# Reading a nanobody interface with a RelE/ParE family toxin

The starting design is a nanobody modelled against a largely helical face of a type II toxin-antitoxin system RelE/ParE family toxin from Alphaproteobacteria.

Target: MIKRYEVVLDAEAEAQLEDLFMYIAQDASIEVAERFTDAIVEQCEALSHFPNRGTPRDDIQPGLRTIAFRRAVTIAYAVDEDRVEVLGIFYRGRDYESLLN

Starting design: EVQLVESGGGVVQPGRSLRLSCAASGFTISDYFLHWVRQAPGKGLEWIGNIGRDGSTNYNPSLKSLVTISRDDSTNTLYLQMNSLRAEDTAIYYCARKSYYPAGLGHDDDSDLYWGKGTLVTVSS

Predicted starting complex, target first:
């Protein structure tokens, strides 16, 4: 049976998602903001299976891994015994519209 | 069942103040990010601001000096205080709940945005 990890978002990752939601809601619409942030959370949830597939970043912090979502979002996380802790959501630039198309 | 019910709208004169309420049921408001949003006639939705789980607030820069968001955890109620109202503040005002929980962990299957039916504020002389 494939191991399933519990995925949790750190308070900092939640704050970064809220900041991104606010930014998109002001710049485009609440509907676009909801779809984009929901898509990011879905990518985080997918780490419940095979979470070691992300790029190791022990050069930044021991045990850190990253995955990209589209070309503009980096999800930073750590894998523990039975859980994945999402440590940060980083948005490069403001081209969220290319990620939705 | 999650419900959000806005109240406190009505007709007010320019320059006056008004406090809107958002009564929440089916969840504890201090567990979520909560937002105020408005829609003027014939216009799109405008984000007003939010309150985080720790009580910290953020505001649309264009409205920052005119509005204050607060909540009362004992009554499970969110508030929007609006000051120095102008005709352009005429709108339907909504409160909304946003969550960022991954599906399959005892939460909703996806992150969701819930909102109520709104309360109408008309600013007219």
């Amino acid at each position: 049976m494939i191991k399933r990890y519990e995925v949790v978002l750190d308070a900092e990752a939640e704050a970064q998602l809220e900041d991104l939601f606010m930014y998109i809601a002001q710049d485009a619409s609440i509907e676009v903001a909801e779809r984009f942030t929901d898509a990011i959370v879905e990518q985080c949830e997918a780490l419940s299976h095979f979470p070691n597939r992300g790029t190791p970043r022990d050069d930044i912090q021991p045990g850190l891994r990253t995955i990209a979502f589209r070309r503009a979002v980096t999800i930073a996380y750590a894998v523990d015994e039975d859980r994945v802790e999402v440590l940060g959501i980083f948005y490069r630039g403001r081209d969220y519209e290319s990620l939705l198309n | 069942e999650v419900q959000l019910v806005e109240s406190g709208g009505g007709v007010v004169q320019p320059g006056r103040s008004l406090r809107l309420s958002c009564a929440a049921s089916g969840f504890t408001i201090s567990d979520y990010f909560l937002h105020w949003v408005r829609q003027a006639p014939g216009k799109g939705l405008e984000w007003i601001g939010n309150i985080g789980r720790d009580g910290s607030t953020n505001y649309n820069p264009s409205l920052k000096s005119l509005v204050t968001i607060s909540r009362d955890d004992s009554t499970n109620t969110l508030y929007l205080q609006m000051n120095s109202l102008r005709a352009e503040d005429t709108a339907i005002y909504y409160c909304a709940r946003k969550s960022y929980y991954p599906a399959g962990l005892g939460h909703d299957d996806d992150s969701d945005l819930y909102w109520g039916k709104g309360t109408l504020v008309t600013v007219s002389s």

The binder's His35, Asn50 and Tyr100 hydrogen-bond to target Glu18, while its Arg53 and Lys98 form salt bridges with target Glu14 and Asp38, respectively. Binder framework residues Val37 and Trp47 cover the target's Met22, Ala25, Gln26 and Ile30. Numbering is sequential along each chain and follows no antibody scheme.

Nothing here is measured: the structures are predicted, and each mutation's effect is inferred from a computed score for the interface. Every step mutates the working design, the best so far, and is compared with it.

## Step 1: N50S

What happens when the binder's Asn50, in CDR2, shrinks to serine?

Result: Predicted affinity falls. Asparagine hydrogen-bonds to target Glu18, and serine may be too short to do so, though the variant cannot be placed reliably. Asn50 stays.

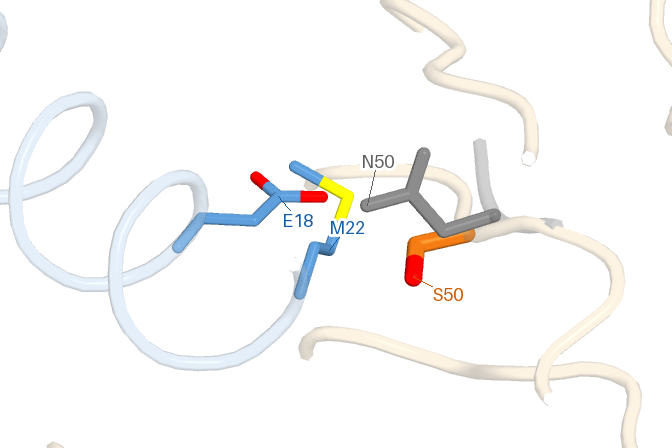
N50S beside target Glu18 and Met22, with the old side chain gray, the new one orange and target residues blue. Only one of the repeated predictions is pictured each time, with dashes for its possible hydrogen bonds; only those that persist from model to model count as bonds in the text.

## Step 2: L105I

How does isoleucine compare with the binder's Leu105 in CDR3?

Result: It is inferior by the score, so leucine remains. Leucine rests against target Glu6 and Val7. Branching nearer the backbone may spoil that fit, but the new contacts are uncertain.

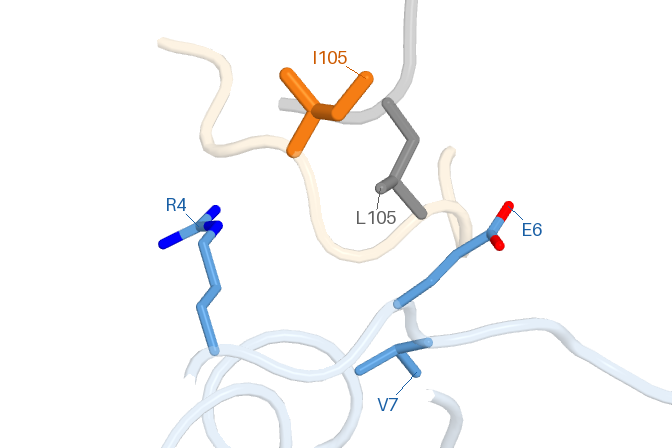
L105I near target Arg4, Glu6 and Val7.

## Step 3: H107D

What follows from replacing the binder's CDR3 His107 with negatively charged aspartate?

Result: The variant is predicted to bind better and becomes the working design. Neither residue keeps a steady contact with the target. Elsewhere, binder Asp112 now lies near target Asp38, a normally unfavorable pairing of like charges, so the contacts do not explain the gain.

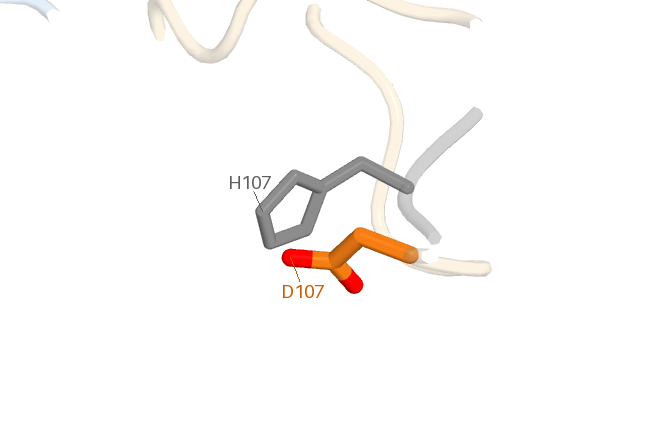
H107D, with no target residue close enough to draw.

## Step 4: F33Y

Does adding a hydroxyl to the binder's Phe33, in CDR1, matter?

Result: Predicted affinity falls sharply, and the mutation is dropped. The phenyl ring lies against target Glu18, whereas the tyrosine variant has no dependable placement. The hydroxyl may be hard to accommodate in this particular design.

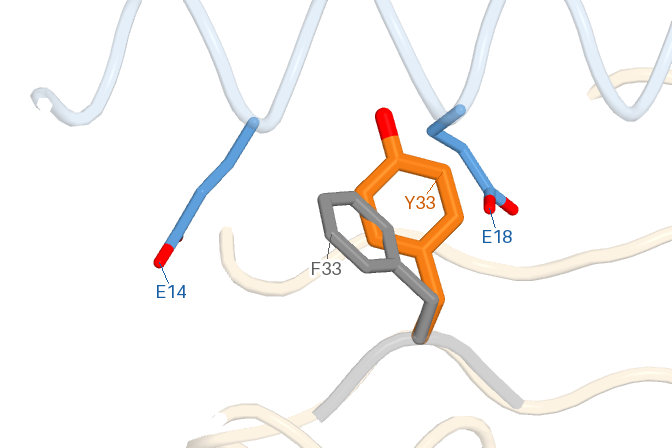
F33Y laid onto the earlier design's pose, with target Glu14 and Glu18.

## Step 5: N50H

How does histidine, another hydrogen-bond donor, fare in place of binder Asn50?

Result: It scores far below the working design, which stands. Asparagine now touches target Met22 as well as bonding to Glu18. The variant's arrangement is unclear, but a ring may present its donor at an unsuitable angle.

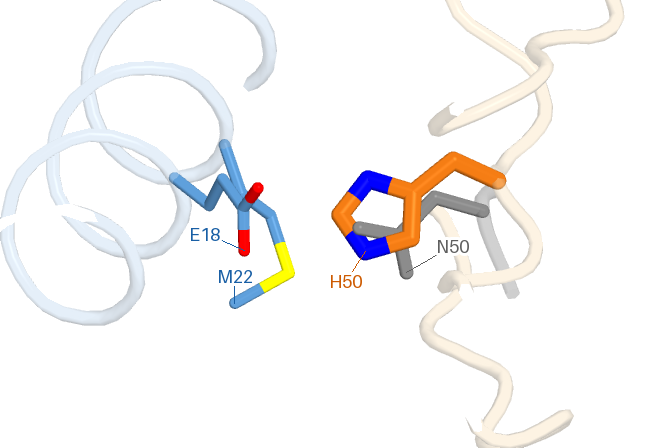
N50H next to target Glu18 and Met22.

## Step 6: Y100H

What if the binder's CDR3 Tyr100 gives way to the smaller ring of histidine?

Result: The variant is predicted to bind much worse and is set aside. Tyrosine packs against target Leu17, Glu18 and Val41 and hydrogen-bonds to that glutamate. No trustworthy pose emerges for histidine, which probably lacks the reach to do both jobs.

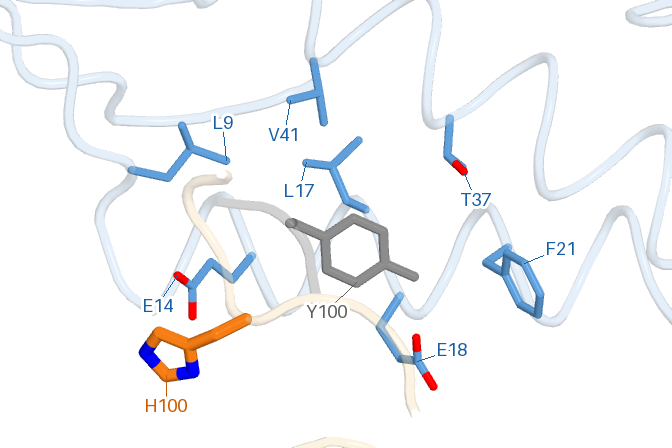
Y100H overlaid on the earlier design's pose, near target Leu17, Glu18 and Val41.

## Step 7: Y100M

How does flexible, nonpolar methionine do at binder position 100?

Result: It is far inferior by the score, so Tyr100 stays. Methionine could in principle meet target Leu17 and Val41, but it has neither a flat ring nor a hydroxyl for Glu18. Either loss may matter, since its contacts remain unresolved.

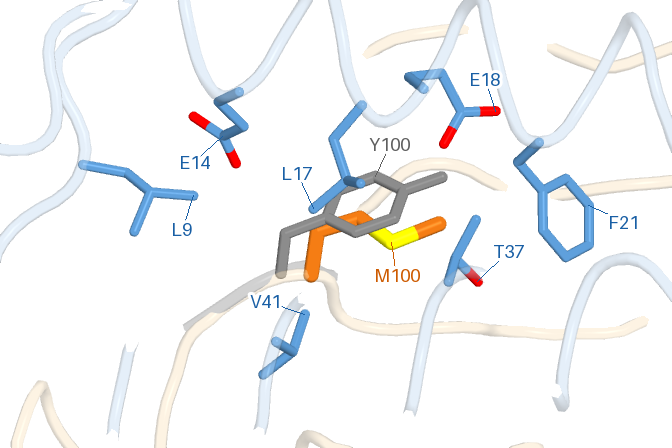
Y100M among target Leu17, Glu18, Phe21 and Val41.

## Step 8: L113F

What does phenylalanine do in place of the binder's Leu113, late in CDR3?

Result: Predicted affinity drops steeply, and leucine is kept. Its side chain meets target Phe21 and Glu34, and its backbone hydrogen-bonds to the latter. A bulkier ring might push that backbone away, although the model settles on no firm arrangement.

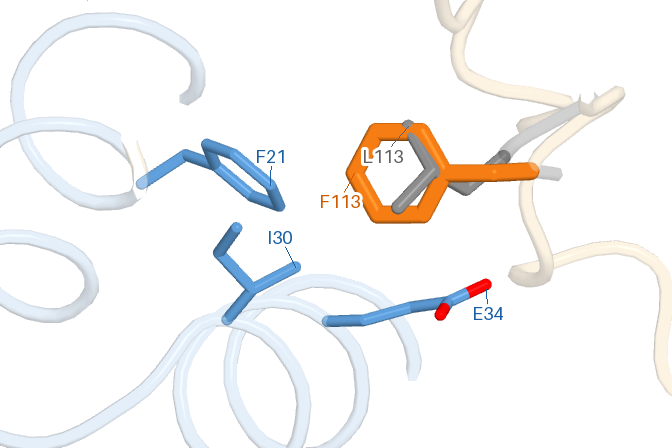
L113F superimposed on the earlier design's pose, with target Phe21, Ile30 and Glu34.

## Step 9: N58Q

What is the effect of lengthening the binder's CDR2 Asn58 by one carbon?

Result: The variant scores far below the working design and is discarded. Asparagine sits against target Met22, while glutamine's position is uncertain. Because the amide is preserved, length or flexibility is the likelier cause.

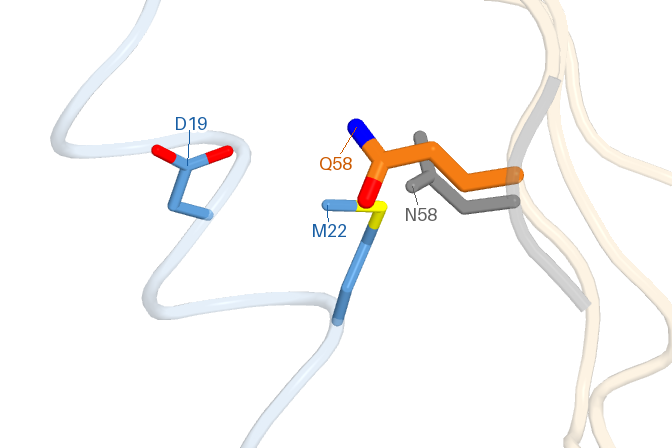
N58Q alongside target Asp19 and Met22.

## Step 10: N50M

How does the design respond to methionine at binder position 50?

Result: It is predicted to bind much worse, leaving Asn50 in place. A nonpolar chain might suit target Met22, but it cannot replace asparagine's hydrogen bond to target Glu18. Without a reliable pose, that explanation is tentative.

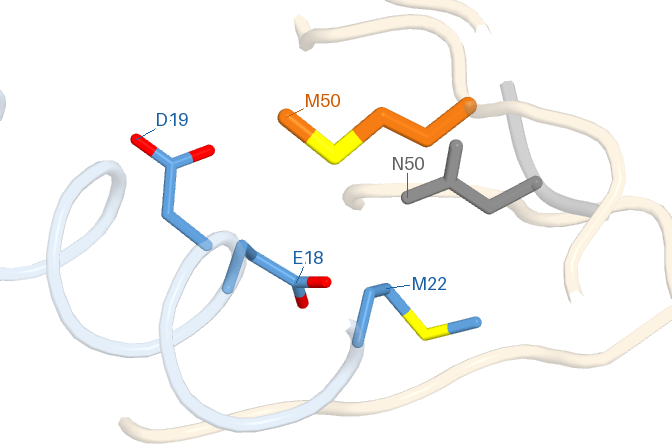
N50M with target Glu18, Asp19 and Met22.

## Step 11: Y100W

What happens when binder Tyr100 grows into tryptophan?

Result: Predicted affinity falls, so tyrosine is retained. Tryptophan still packs against target Leu17 and Glu18, and trades Val41 for Phe21 and Thr37. The hydrogen bond to Glu18 disappears, as does a contact between binder Pro61 and target Gln26. Preserved packing may explain why the loss is smaller than with histidine or methionine.

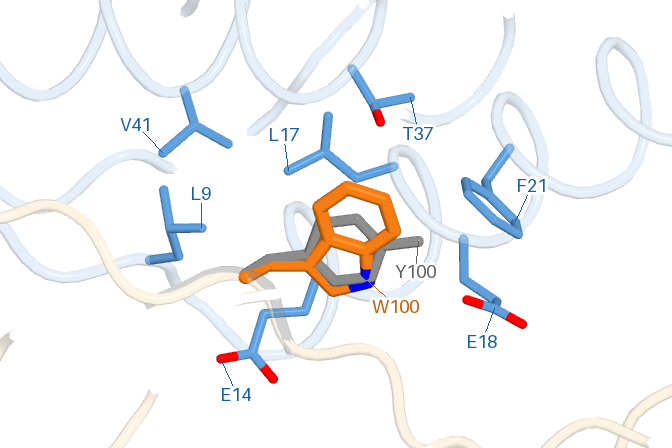
Y100W amid target Leu17, Glu18, Phe21, Thr37 and Val41.

## Step 12: N50V

Where does compact, branched valine rank against binder Asn50?

Result: Valine scores far below it and is not adopted. Though similar in size, this side chain offers target Glu18 no hydrogen bond. That is a plausible cause, but the modelled complex is too uncertain to confirm it.

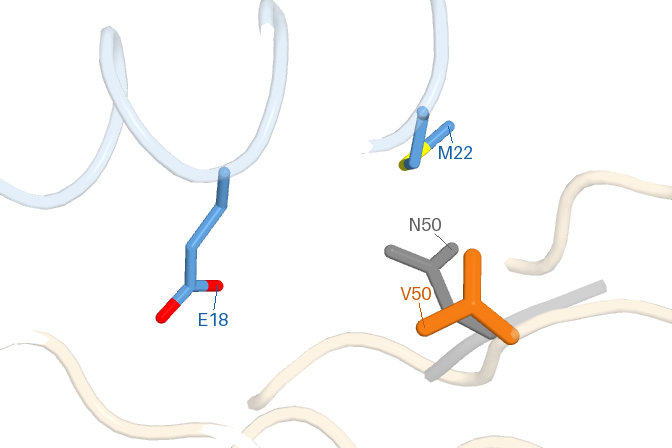
N50V close to target Glu18 and Met22.

## Step 13: N50W

And what of a large aromatic, tryptophan, at binder position 50?

Result: This variant is much inferior by the score, and asparagine stays. Its contacts cannot be assigned, but the indole is probably too bulky for the spot where asparagine meets target Glu18 and Met22.

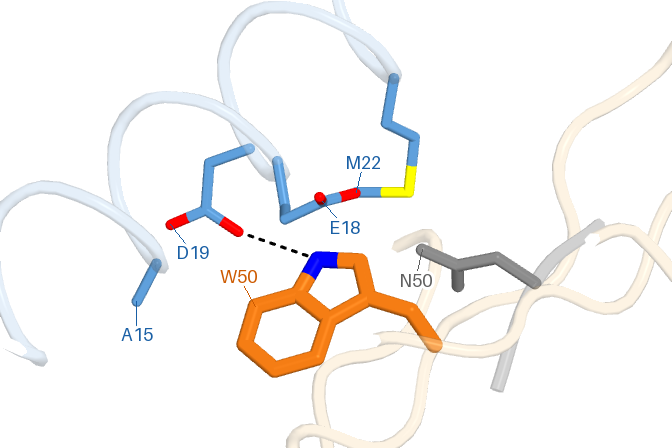
N50W beside target Ala15, Glu18, Asp19 and Met22.

## Step 14: D112G

What comes of reducing the binder's CDR3 Asp112 to glycine?

Result: Predicted affinity rises sharply, and D112G joins H107D in the working design. Aspartate holds a negative charge near target Glu34 and Asp38, whereas uncharged glycine only grazes them. Relief of repulsion is the likely reason, though backbone freedom may contribute. Elsewhere, binder Tyr100 gains packing against target Thr37, binder Pro61 leaves target Gln26, and binder Asp109 approaches the like charge of target Glu45.

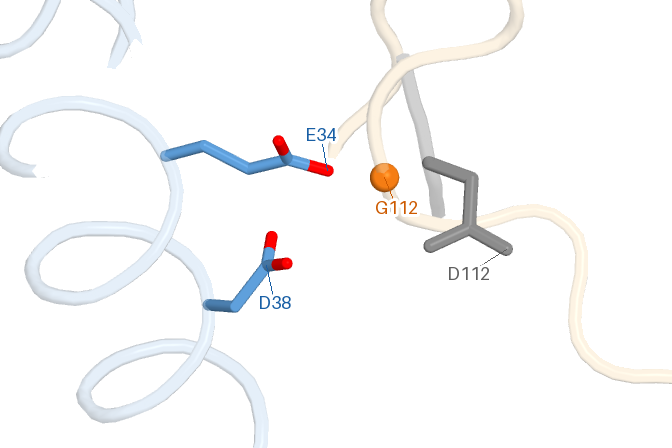
D112G facing target Glu34 and Asp38.

## Step 15: F33Y

How does tyrosine at binder position 33 fare in the current working design?

Result: Predicted affinity is essentially unchanged, and Phe33 is kept. Either ring rests on target Glu18. The same mutation is very costly in step 4, and the two backgrounds differ only by D112G. Perhaps an interface with less repulsion can absorb a small disturbance.

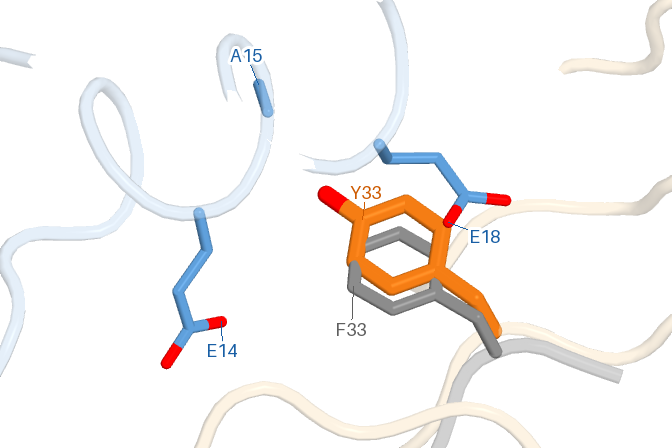
F33Y near target Glu14, Ala15 and Glu18.

## Step 16: F33K

What if binder Phe33 becomes positively charged lysine?

Result: The variant is predicted to bind far worse and is not carried forward. Target Glu14 and Glu18 are nearby, but no credible pose supports a salt bridge. Since phenylalanine and tyrosine both pack against Glu18 in this background, a ring seems more useful here than an opposite charge.

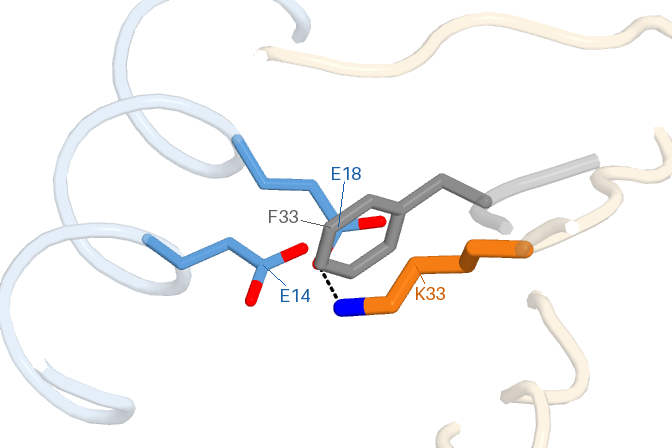
F33K with target Glu14 and Glu18.

## Step 17: Y100L

How does leucine compare with tyrosine at binder position 100?

Result: It scores far below the working design, which keeps Tyr100. Tyrosine spans target Leu17, Glu18, Thr37 and Val41. Leucine's placement is undetermined, but it presumably covers less of this surface, and its side chain cannot hydrogen-bond to Glu18.

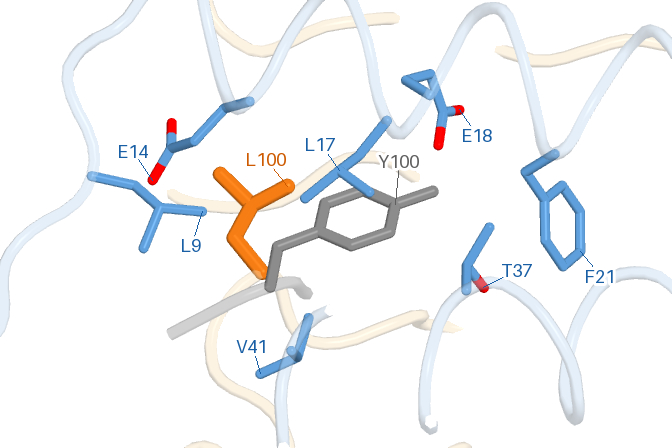
Y100L laid onto the earlier design's pose, with target Leu17, Glu18, Thr37 and Val41.

## The final design and what the target favors

The best design in the series is H107D+D112G. It scores far above the start, and its interface is predicted with moderate confidence.

Final design: EVQLVESGGGVVQPGRSLRLSCAASGFTISDYFLHWVRQAPGKGLEWIGNIGRDGSTNYNPSLKSLVTISRDDSTNTLYLQMNSLRAEDTAIYYCARKSYYPAGLGDDDDSGLYWGKGTLVTVSS

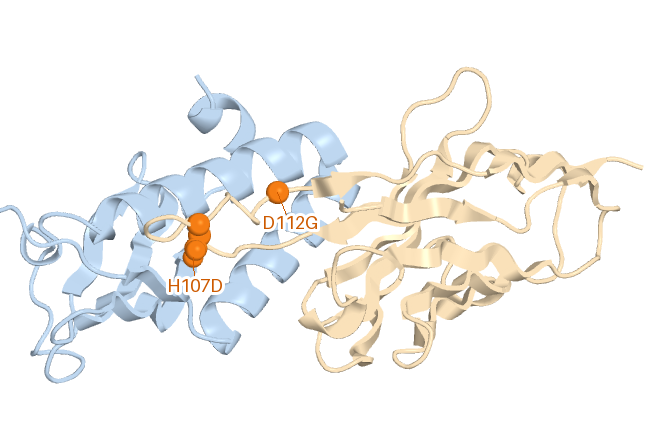
The whole final complex, with the target pale blue, the binder pale orange and the changes H107D+D112G as orange spheres.

The predictions favor a binder that surrounds target Glu18 with hydrogen bonds from His35, Asn50 and Tyr100. Position 50 prefers its short amide to every replacement tried, and position 100 does best with a ring that both packs and carries a hydroxyl. Binder position 33 favors phenylalanine, with tyrosine tolerated only alongside D112G.

Shape also appears to matter at binder Asn58, Leu105 and Leu113, where even conservative mutations lower predicted affinity, although Leu105 is not among the final contacts. The binder's Val37, Trp47 and Trp115 pack around target Ile30, its Pro102 meets target Val7 and Leu9, and its Arg53 and Lys98 supply salt bridges. No step tests these positions.

The predictions argue against extra bulk at binder positions 50, 58 and 113, lysine at 33, and aspartate at 112, where glycine is much preferred beside target Glu34 and Asp38. Charge is best judged locally, since aspartate is favored over histidine at binder position 107, away from the target.